The target is a putative sulfotransferase domain-containing protein from a viral metagenome.

Target sequence: MSWAKYQMFSQLRKFEKILVTGPQRSGTTICAKMISEDTGHKLILEEVFGNSLESFSIIVRGEINFVIQCPAMNKYIHRFDDDITAIILMRRNVDDIIASEKRIAWEGTSELKRYGLSAGIIADIKYNYWNTYQKHKITNAFEIEYEDLAVHPLWVPKEERRNFTSRQIRLGE

Starting minibinder sequence: MTKEEKLADLLLEIYALMKEDIEELKEKDEEAFEKLLENEAFKEAWDVLMDVVNDNVGGETLEELVERAAKALKKYKEARK

Predicted structure:
């Protein structure tokens, strides 16, 4: 069966640049991978630029046809707004973010340096900033619910993909 | 108290005060956050909060972050009077 004809994020192909931000554990990595698969855009993961605004800026201004995972650039994300750029905030239930962070901390796989702040408060701060300021400064602002990703082929094991149902990405507001 | 605990306490206080100021101003002006960012003390406090929140602190040590957060909080409290 070919998945190429039914792609959850194919409408994002029209944007030359796709920036995926949000709190850690909200699905920025997996969503960026899904968007890359559905659009054909080059995937750029955060490890390429780390937490360097300068490196991030050079990439975003010098490249096209990419999706970039950039949770660390949340503070600056609206500065990269233009007509050819989609800026996406990943939303996830905050209690589930907290639970996810506790699980990977228990397993010893958490790489997030939180400086004593809880994952829940970090998510609250990022969502408040988006809600009260950033989204109003962004021409092509999108919010993607982590819970909606469950139907994408990259999310579930292949043997569990029988009735794929897409959900349209909601534009702004 | 550890340096991490002190940093977290400072940042949580900054955030609590910011939420108060944003809430009070937004009832009067839909551009409330933008106007608050024009205040140097608010912007400085916001910058340290968001730098830590995004793990985007450059080469600052934990001690330097504590000092920066403490200074920002003091300036912000003074500006709010």
């Amino acid at each position: 069966m070919s998945w190429a004809k039914y792609q959850m994020f194919s409408q994002l192909r029209k944007f030359e640049k796709i920036l995926v931000t949000g709190p850690q554990r909200s699905g920025t990595t997996i969503c960026a991978k899904m968007i890359s698969e559905d659009t054909g855009h080059k995937l750029i993961l955060e490890e390429v630029f780390g937490n360097s605004l300068e490196s991030f800026s050079i990439i975003v201004r010098g490249e096209i046809n990419f999706v970039i995972q950039c949770p660390a650039m949340n503070k600056y994300i609206h500065r990269f707004d233009d007509d050819i750029t989609a800026i996406i905030l990943m939303r996830r239930n905050v209690d589930d973010i907290i639970a996810s962070e506790k699980r990977i901390a228990w397993e010893g796989t958490s790489e997030l340096k939180r400086y004593g702040l809880s994952a829940g408060i970090i998510a609250d701060i990022k969502y408040n900033y988006w809600n009260t300021y950033q989204k109003h400064k962004i021409t092509n602002a999108f919010e993607i619910e982590y819970e909606d990703l469950a139907v994408h082929p990259l999310w579930v094991p292949k043997e569990e993909r029988r009735n794929f149902t897409s959900r349209q990405i909601r534009l702004g507001e | 108290m550890t340096k991490e605990e002190k940093l977290a306490d400072l940042l949580l206080e900054i955030y609590a005060l910011m939420k108060e100021d944003i809430e009070e101003l937004k009832e009067k002006d839909e551009e409330a956050f933008e106007k608050l960012l024009e205040n140097e003390a608010f912007k400085e406090a916001w910058d340290v909060l968001m730098d830590v929140v995004n793990d985007n602190v450059g080469g600052e040590t934990l001690e330097e972050l504590v000092e920066r957060a403490a200074k920002a909080l003091k300036k912000y409290k003074e500006a709010r009077k």

All structures and effects described here come from a structural model, so they are plausible predictions that no experiment has checked.

The first variant carries Leu7→Phe, in the binder's helix 1, and Val52→Ile, in helix 3. Both original residues pack against the target's Tyr115. The predicted effect is negative, so the starting design remains the running best. The larger side chains still reach Tyr115, but binder residues Glu4 and Asp55 lose their contacts with it, which suggests crowding around this ring.

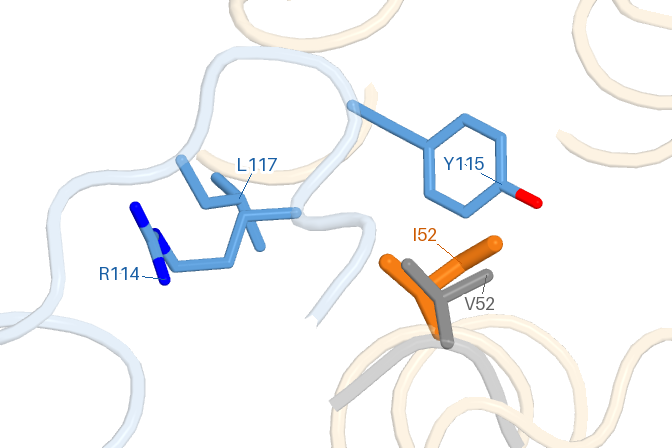
Val52→Ile near the target's Arg114, Tyr115 and Leu117, with the old side chain gray, the new one orange and target residues blue. The close-ups each come from a single predicted structure, whose polar contacts are dashed; a bond that most other predictions lack is treated as absent in the text.

Next come Ala8→Ser, where alanine rests on the target's Gly116, and Asn56→His, where a loop asparagine hydrogen-bonds to the target's Tyr76. The modelled interface improves, and both mutations enter the running best. Ser8 keeps the same contact, while His56 hydrogen-bonds to the backbone of target residues Asn51 and Ala72 and packs against Asn51 and Tyr76. A ring that can both bond and pack is the likelier source of the gain.

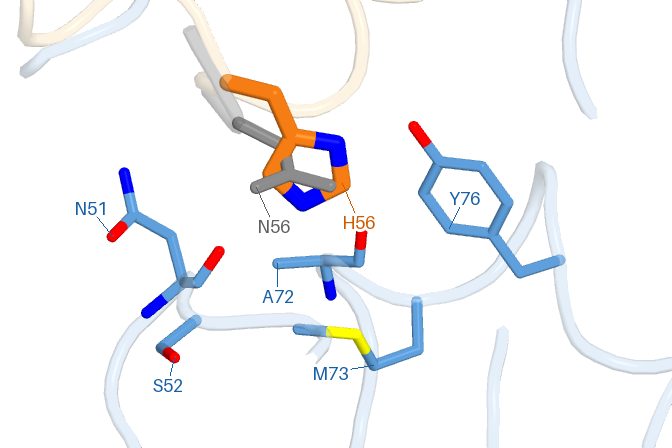
Asn56→His beside the target's Asn51, Ala72 and Tyr76.

Leu7→Phe is now combined with Tyr15→Ile and Glu34→Lys. On the target, Leu7 touches Tyr115, Tyr15 hydrogen-bonds to Asp124 and packs on Ile125, and Glu34, in helix 2, touches Tyr133 and forms a salt bridge with Lys137. The modelled interface deteriorates sharply. Phe7 stays on Tyr115, but Ile15 retains only Ile125 and Lys34 finds no steady partner. Losing the ring and reversing the charge may both contribute.

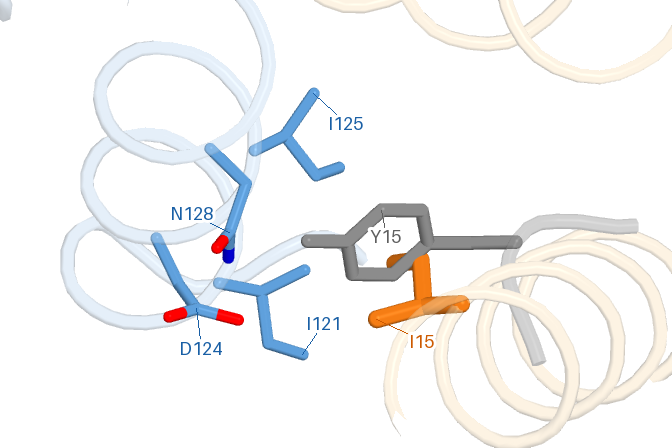
Tyr15→Ile near the target's Asp124 and Ile125.

Tyr15→Gln and His56→Tyr replace the rings that contact the target's Asp124 and Ile125 and its Asn51, Ala72 and Tyr76, respectively. This pair is predicted to be strongly deleterious. The binder shifts, and Gln15 moves to target residues Leu117, Ser118 and Ile121. Tyr56 packs without histidine's backbone hydrogen bonds, so aromaticity alone seems insufficient there.

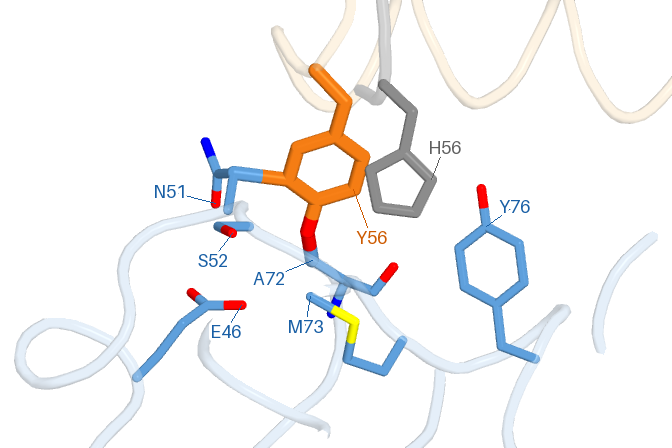
His56→Tyr beside the target's Asn51, Ala72 and Tyr76.

Asp47→Trp alters a helix 3 residue that forms a salt bridge with the target's Lys75, and His56→Gln alters the loop contact with its Asn51, Ala72 and Tyr76. The predicted effect is negative. Trp47 lies against Lys75 and Tyr76, while Gln56 keeps the backbone bonds but stops packing on Asn51. The added bulk may not repay the lost charge pair.

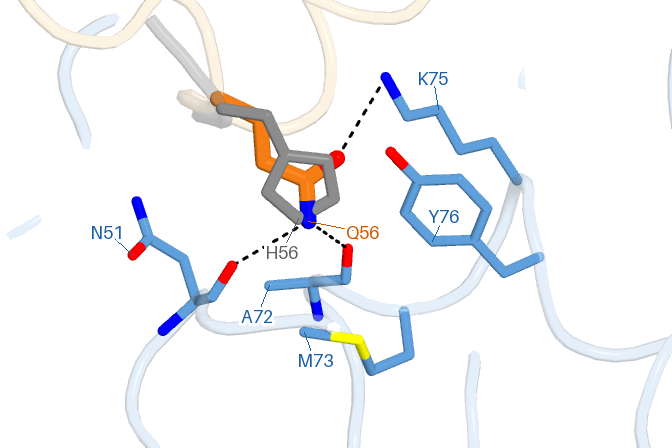
His56→Gln near the target's Asn51, Ala72 and Tyr76.

Ser8→Ala and His56→Asn restore the starting residues beside the target's Gly116 and Tyr76, while Lys26→Ser changes a position with no steady contact. The modelled interface deteriorates. Positions 8 and 26 behave as before, but Asn56 retains only a bond to the target's Ala72 backbone, again suggesting that histidine's packing matters.

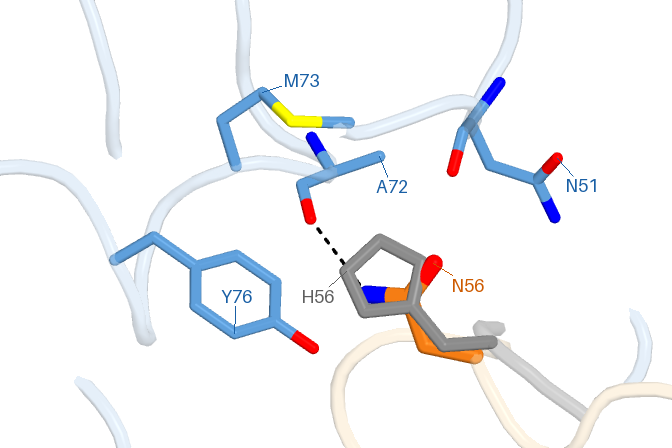
His56→Asn near the target's Asn51, Ala72 and Tyr76.

Another variant combines Glu4→Lys, Lys19→Arg and Leu49→Tyr. The old residues respectively touch the target's Tyr115 and Gly116, graze Asp124, and pack on Ile125. The predicted effect is strongly negative. The model cannot place this binder reliably, so there are no new contacts from which to identify a cause.

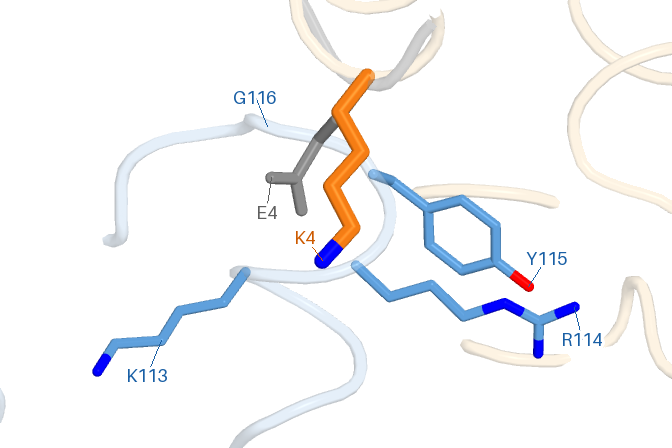
Glu4→Lys near the target's Arg114, Tyr115 and Gly116.

Tyr15→Val and Leu49→Ala shrink side chains that pack on the target's Ile125, and Glu34→Arg replaces the partner of its Lys137. Together they are predicted to be deleterious. Val15 reaches Ile125 and Asn128 but not Asp124, Ala49 hardly meets Ile125, and Arg34 has no lasting contact. Poorer coverage of the hydrophobic Ile125 and the missing salt bridge are both plausible costs.

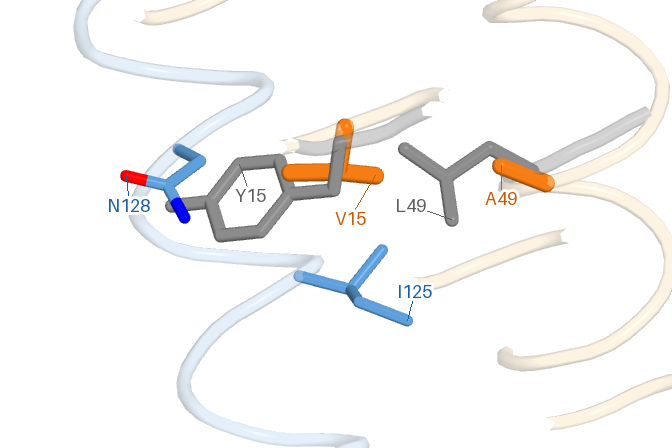
Tyr15→Val and Leu49→Ala by the target's Ile125 and Asn128, with the old binder laid onto the new pose.

Tyr15→Leu, at the target's Asp124 and Ile125, is paired with Val57→Leu, in a loop position that touches its Tyr115. The modelled interface deteriorates markedly. Leu15 contacts only Ile125, and binder residues Leu57 and Leu65 both lose Tyr115. Hydrophobicity without the right shape appears insufficient at these sites.

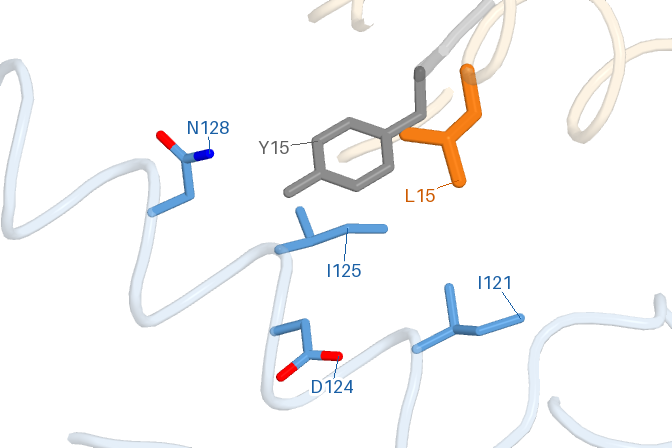
Tyr15→Leu near the target's Asp124 and Ile125.

Tyr15→Arg again changes the contact with the target's Asp124 and Ile125. It comes with Met50→Phe, where methionine packs on the target's Lys75 and Tyr129, and Val57→Met, at its Tyr115. The combination is predicted to be highly deleterious. Yet Arg15 forms a salt bridge with Asp124, Phe50 additionally reaches Ile125, and Met57 keeps Tyr115. The contacts do not explain this result.

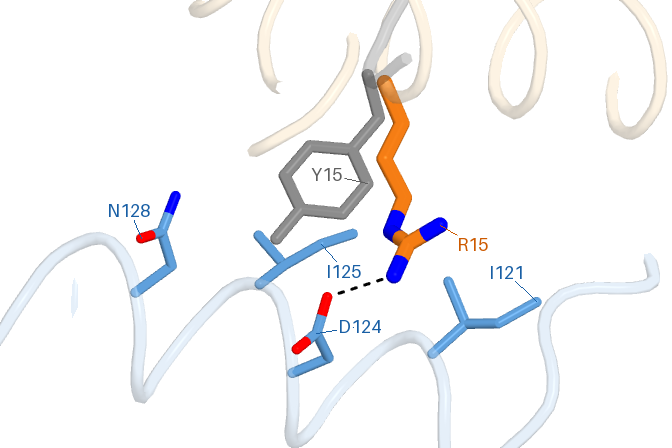
Tyr15→Arg near the target's Ile121, Asp124 and Ile125.

Glu4→Lys and Ser8→Ile both change residues lying against the target's Gly116, with Glu4 also touching Tyr115. Here the predicted effect is negative. Ile8 stays on Gly116, whereas Lys4 moves to the target's Arg114, where like charges may be unfavorable.

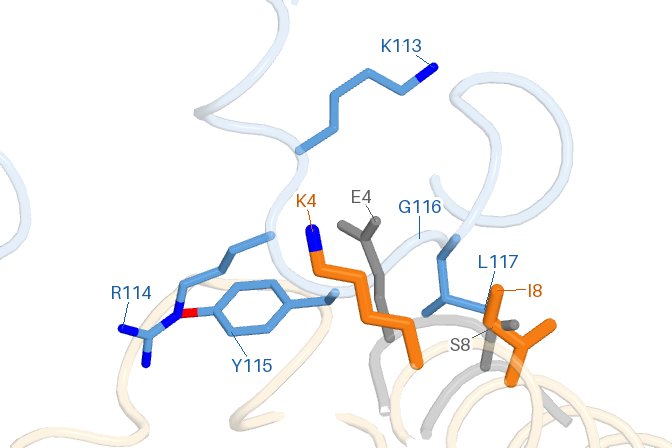
Glu4→Lys and Ser8→Ile along the target's Arg114, Tyr115 and Gly116.

In the variant with Glu4→Asp, Leu37→His and Met50→Phe, the old residues contact the target's Tyr115 and Gly116, its Tyr133, and its Lys75 and Tyr129, respectively. The modelled interface deteriorates. The shorter Asp4 only brushes Tyr115, while His37 adds Tyr129 and Phe50 adds Ile125 and Lys126. Several neighboring binder residues lose packing, so the rigid rings may fit less well than the flexible originals.

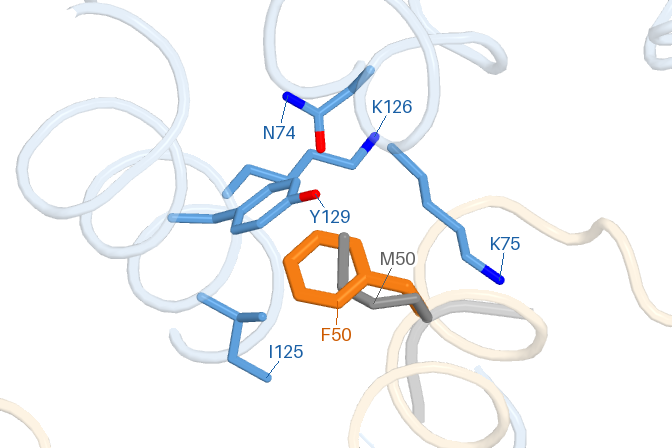
Met50→Phe among the target's Lys75, Ile125, Lys126 and Tyr129.

Ser8→Ala and Leu11→Phe alter helix 1 where it touches the target's Gly116 and Leu117. The pair is predicted to be deleterious. The binder repositions, with Ala8 on the target's Tyr115 and Phe11 across Leu117, Ile121 and Ile125. Binder residue Leu12 loses Ile121, suggesting that the new ring displaces existing packing.

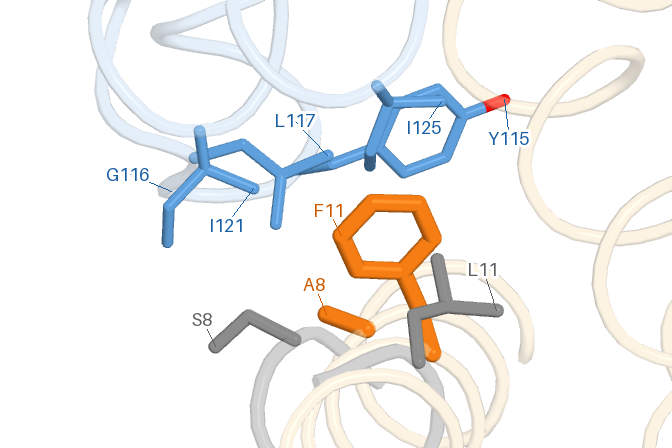
Leu11→Phe and Ser8→Ala near the target's Tyr115, Leu117, Ile121 and Ile125.

Leu7→Ile changes a contact with the target's Tyr115, and Tyr15→Phe removes the hydroxyl from the residue that hydrogen-bonds to its Asp124. The predicted effect is positive, and both mutations join the running best. Ile7 keeps Tyr115, Phe15 lies across Asp124, Ile125 and Asn128, and the binder's Lys19 forms a salt bridge with Asp124. The ring seems more important than the hydroxyl, although the two mutations are not tested separately.

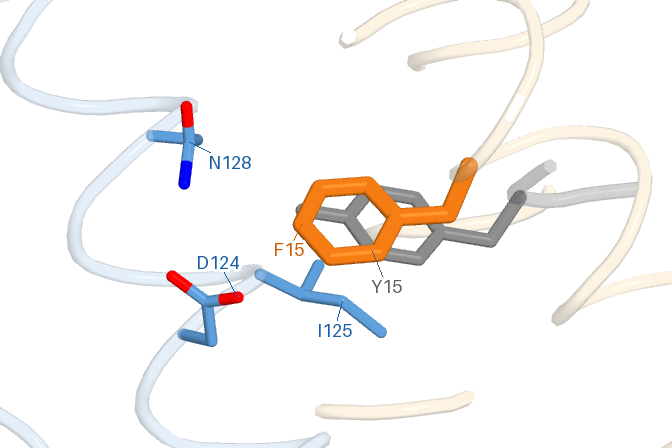
Tyr15→Phe against the target's Asp124, Ile125 and Asn128.

Ile22→Thr changes a helix 1 residue resting on the target's Thr132, and His56→Thr changes the contact with its Asn51, Ala72 and Tyr76. Relative to the new running best, the modelled interface deteriorates. Thr22 still touches Thr132, but Thr56 keeps only Tyr76, probably being too short to span the site.

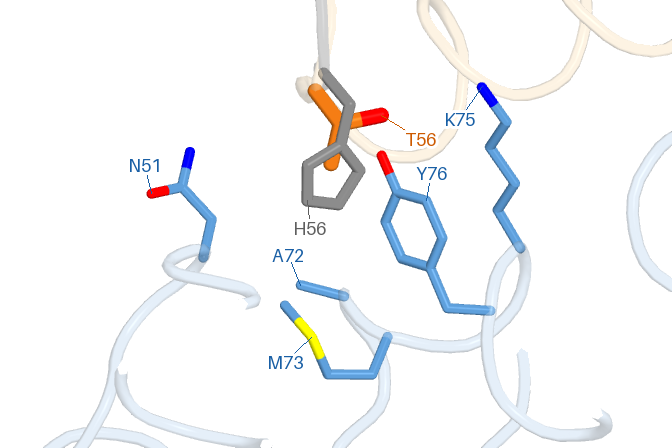
His56→Thr near the target's Asn51, Ala72 and Tyr76.

Phe42→Ile, Met50→His and Val53→Trp all lie in helix 3. On the target, Phe42 touches Tyr133, Met50 touches Lys75 and Tyr129, and Val53 nestles among Ile122, Ile125 and Lys126. The predicted effect is strongly negative, and no dependable binding arrangement emerges. Tryptophan may be too large for valine's space, but the cause is uncertain.

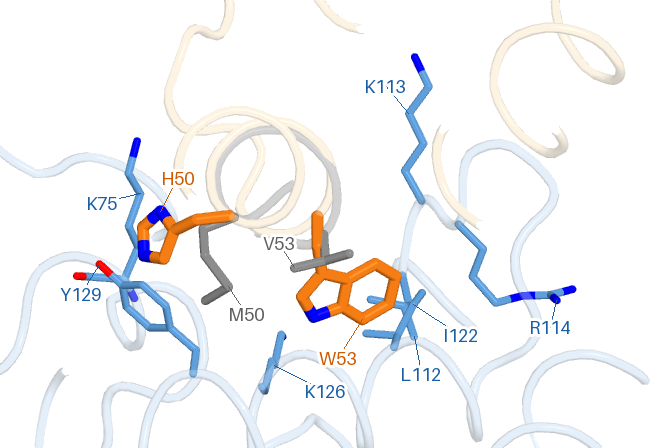
Val53→Trp and Met50→His near the target's Lys75, Ile122, Lys126 and Tyr129, with the variant laid onto the earlier design's pose.

Glu4→Asp, Phe15→Asn and Asp47→Trp replace a faint contact with the target's Tyr115, the ring over its Asp124, Ile125 and Asn128, and a salt bridge to its Lys75. This variant is predicted to be deleterious. Asp4 remains marginal, Asn15 keeps only Ile125, and Trp47 again trades the charge pair for packing. Either of the latter two changes could account for the decline.

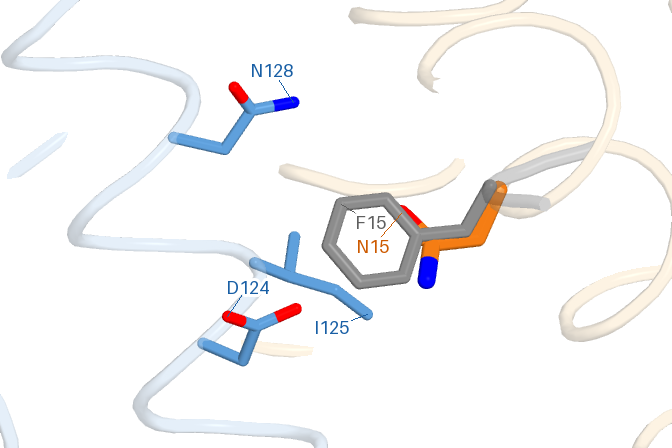
Phe15→Asn near the target's Asp124, Ile125 and Asn128.

Leu37→Lys, Phe42→Tyr and Lys43→Glu surround the target's Tyr133. Leu37 packs on it and makes a backbone hydrogen bond, Phe42 packs on it, and Lys43 just grazes it. The modelled interface improves, and all three are kept. Lys37 largely withdraws, while Tyr42 hydrogen-bonds to the target's Thr132 and Glu43 both bonds to and packs on Tyr133. Supplying partners for these target hydroxyls probably helps, though no single mutation can be credited.

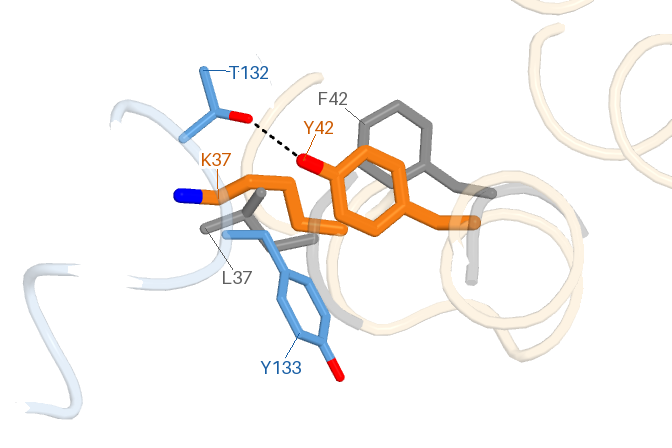
Phe42→Tyr and Leu37→Lys beside the target's Thr132 and Tyr133.

That variant is the best overall, with a confidently modelled interface and a large predicted gain over the start. It carries Leu7→Ile, Ala8→Ser, Tyr15→Phe, Leu37→Lys, Phe42→Tyr, Lys43→Glu and Asn56→His.

Final sequence: MTKEEKISDLLLEIFALMKEDIEELKEKDEEAFEKLKENEAYEEAWDVLMDVVNDHVGGETLEELVERAAKALKKYKEARK

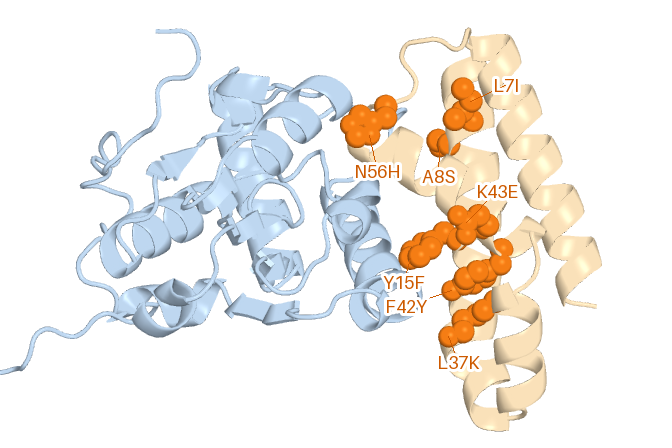
The whole final complex, with the target pale blue, the binder pale orange and side chains that differ from the start as orange spheres.

For this target, the predictions favor aliphatic packing around its Tyr115, from binder residues Ile7, Val52, Val57, Leu62 and Leu65. The target's hydrophobic Ile121, Ile122 and Ile125 are covered by the binder's Leu12, Phe15, Leu49 and Val53, while Trp46 and Met50 rest on the target's Tyr129. Position 15 does best with an aromatic ring, and position 56 with histidine, which combines packing with hydrogen bonding. Polar partners complete the interface: acidic binder residues 47 and 51 for the target's Lys75, Lys19 for its Asp124, and Tyr42 and Glu43 for its Thr132 and Tyr133.

The predictions disfavor non-aromatic residues at binder position 15, replacing His56, lysine at 4, tryptophan at 47, and bulkier side chains at 7, 11, 50, 53 and 57. Since every variant combines mutations, the preferences at positions 15 and 56, which recur in many combinations, are the best supported.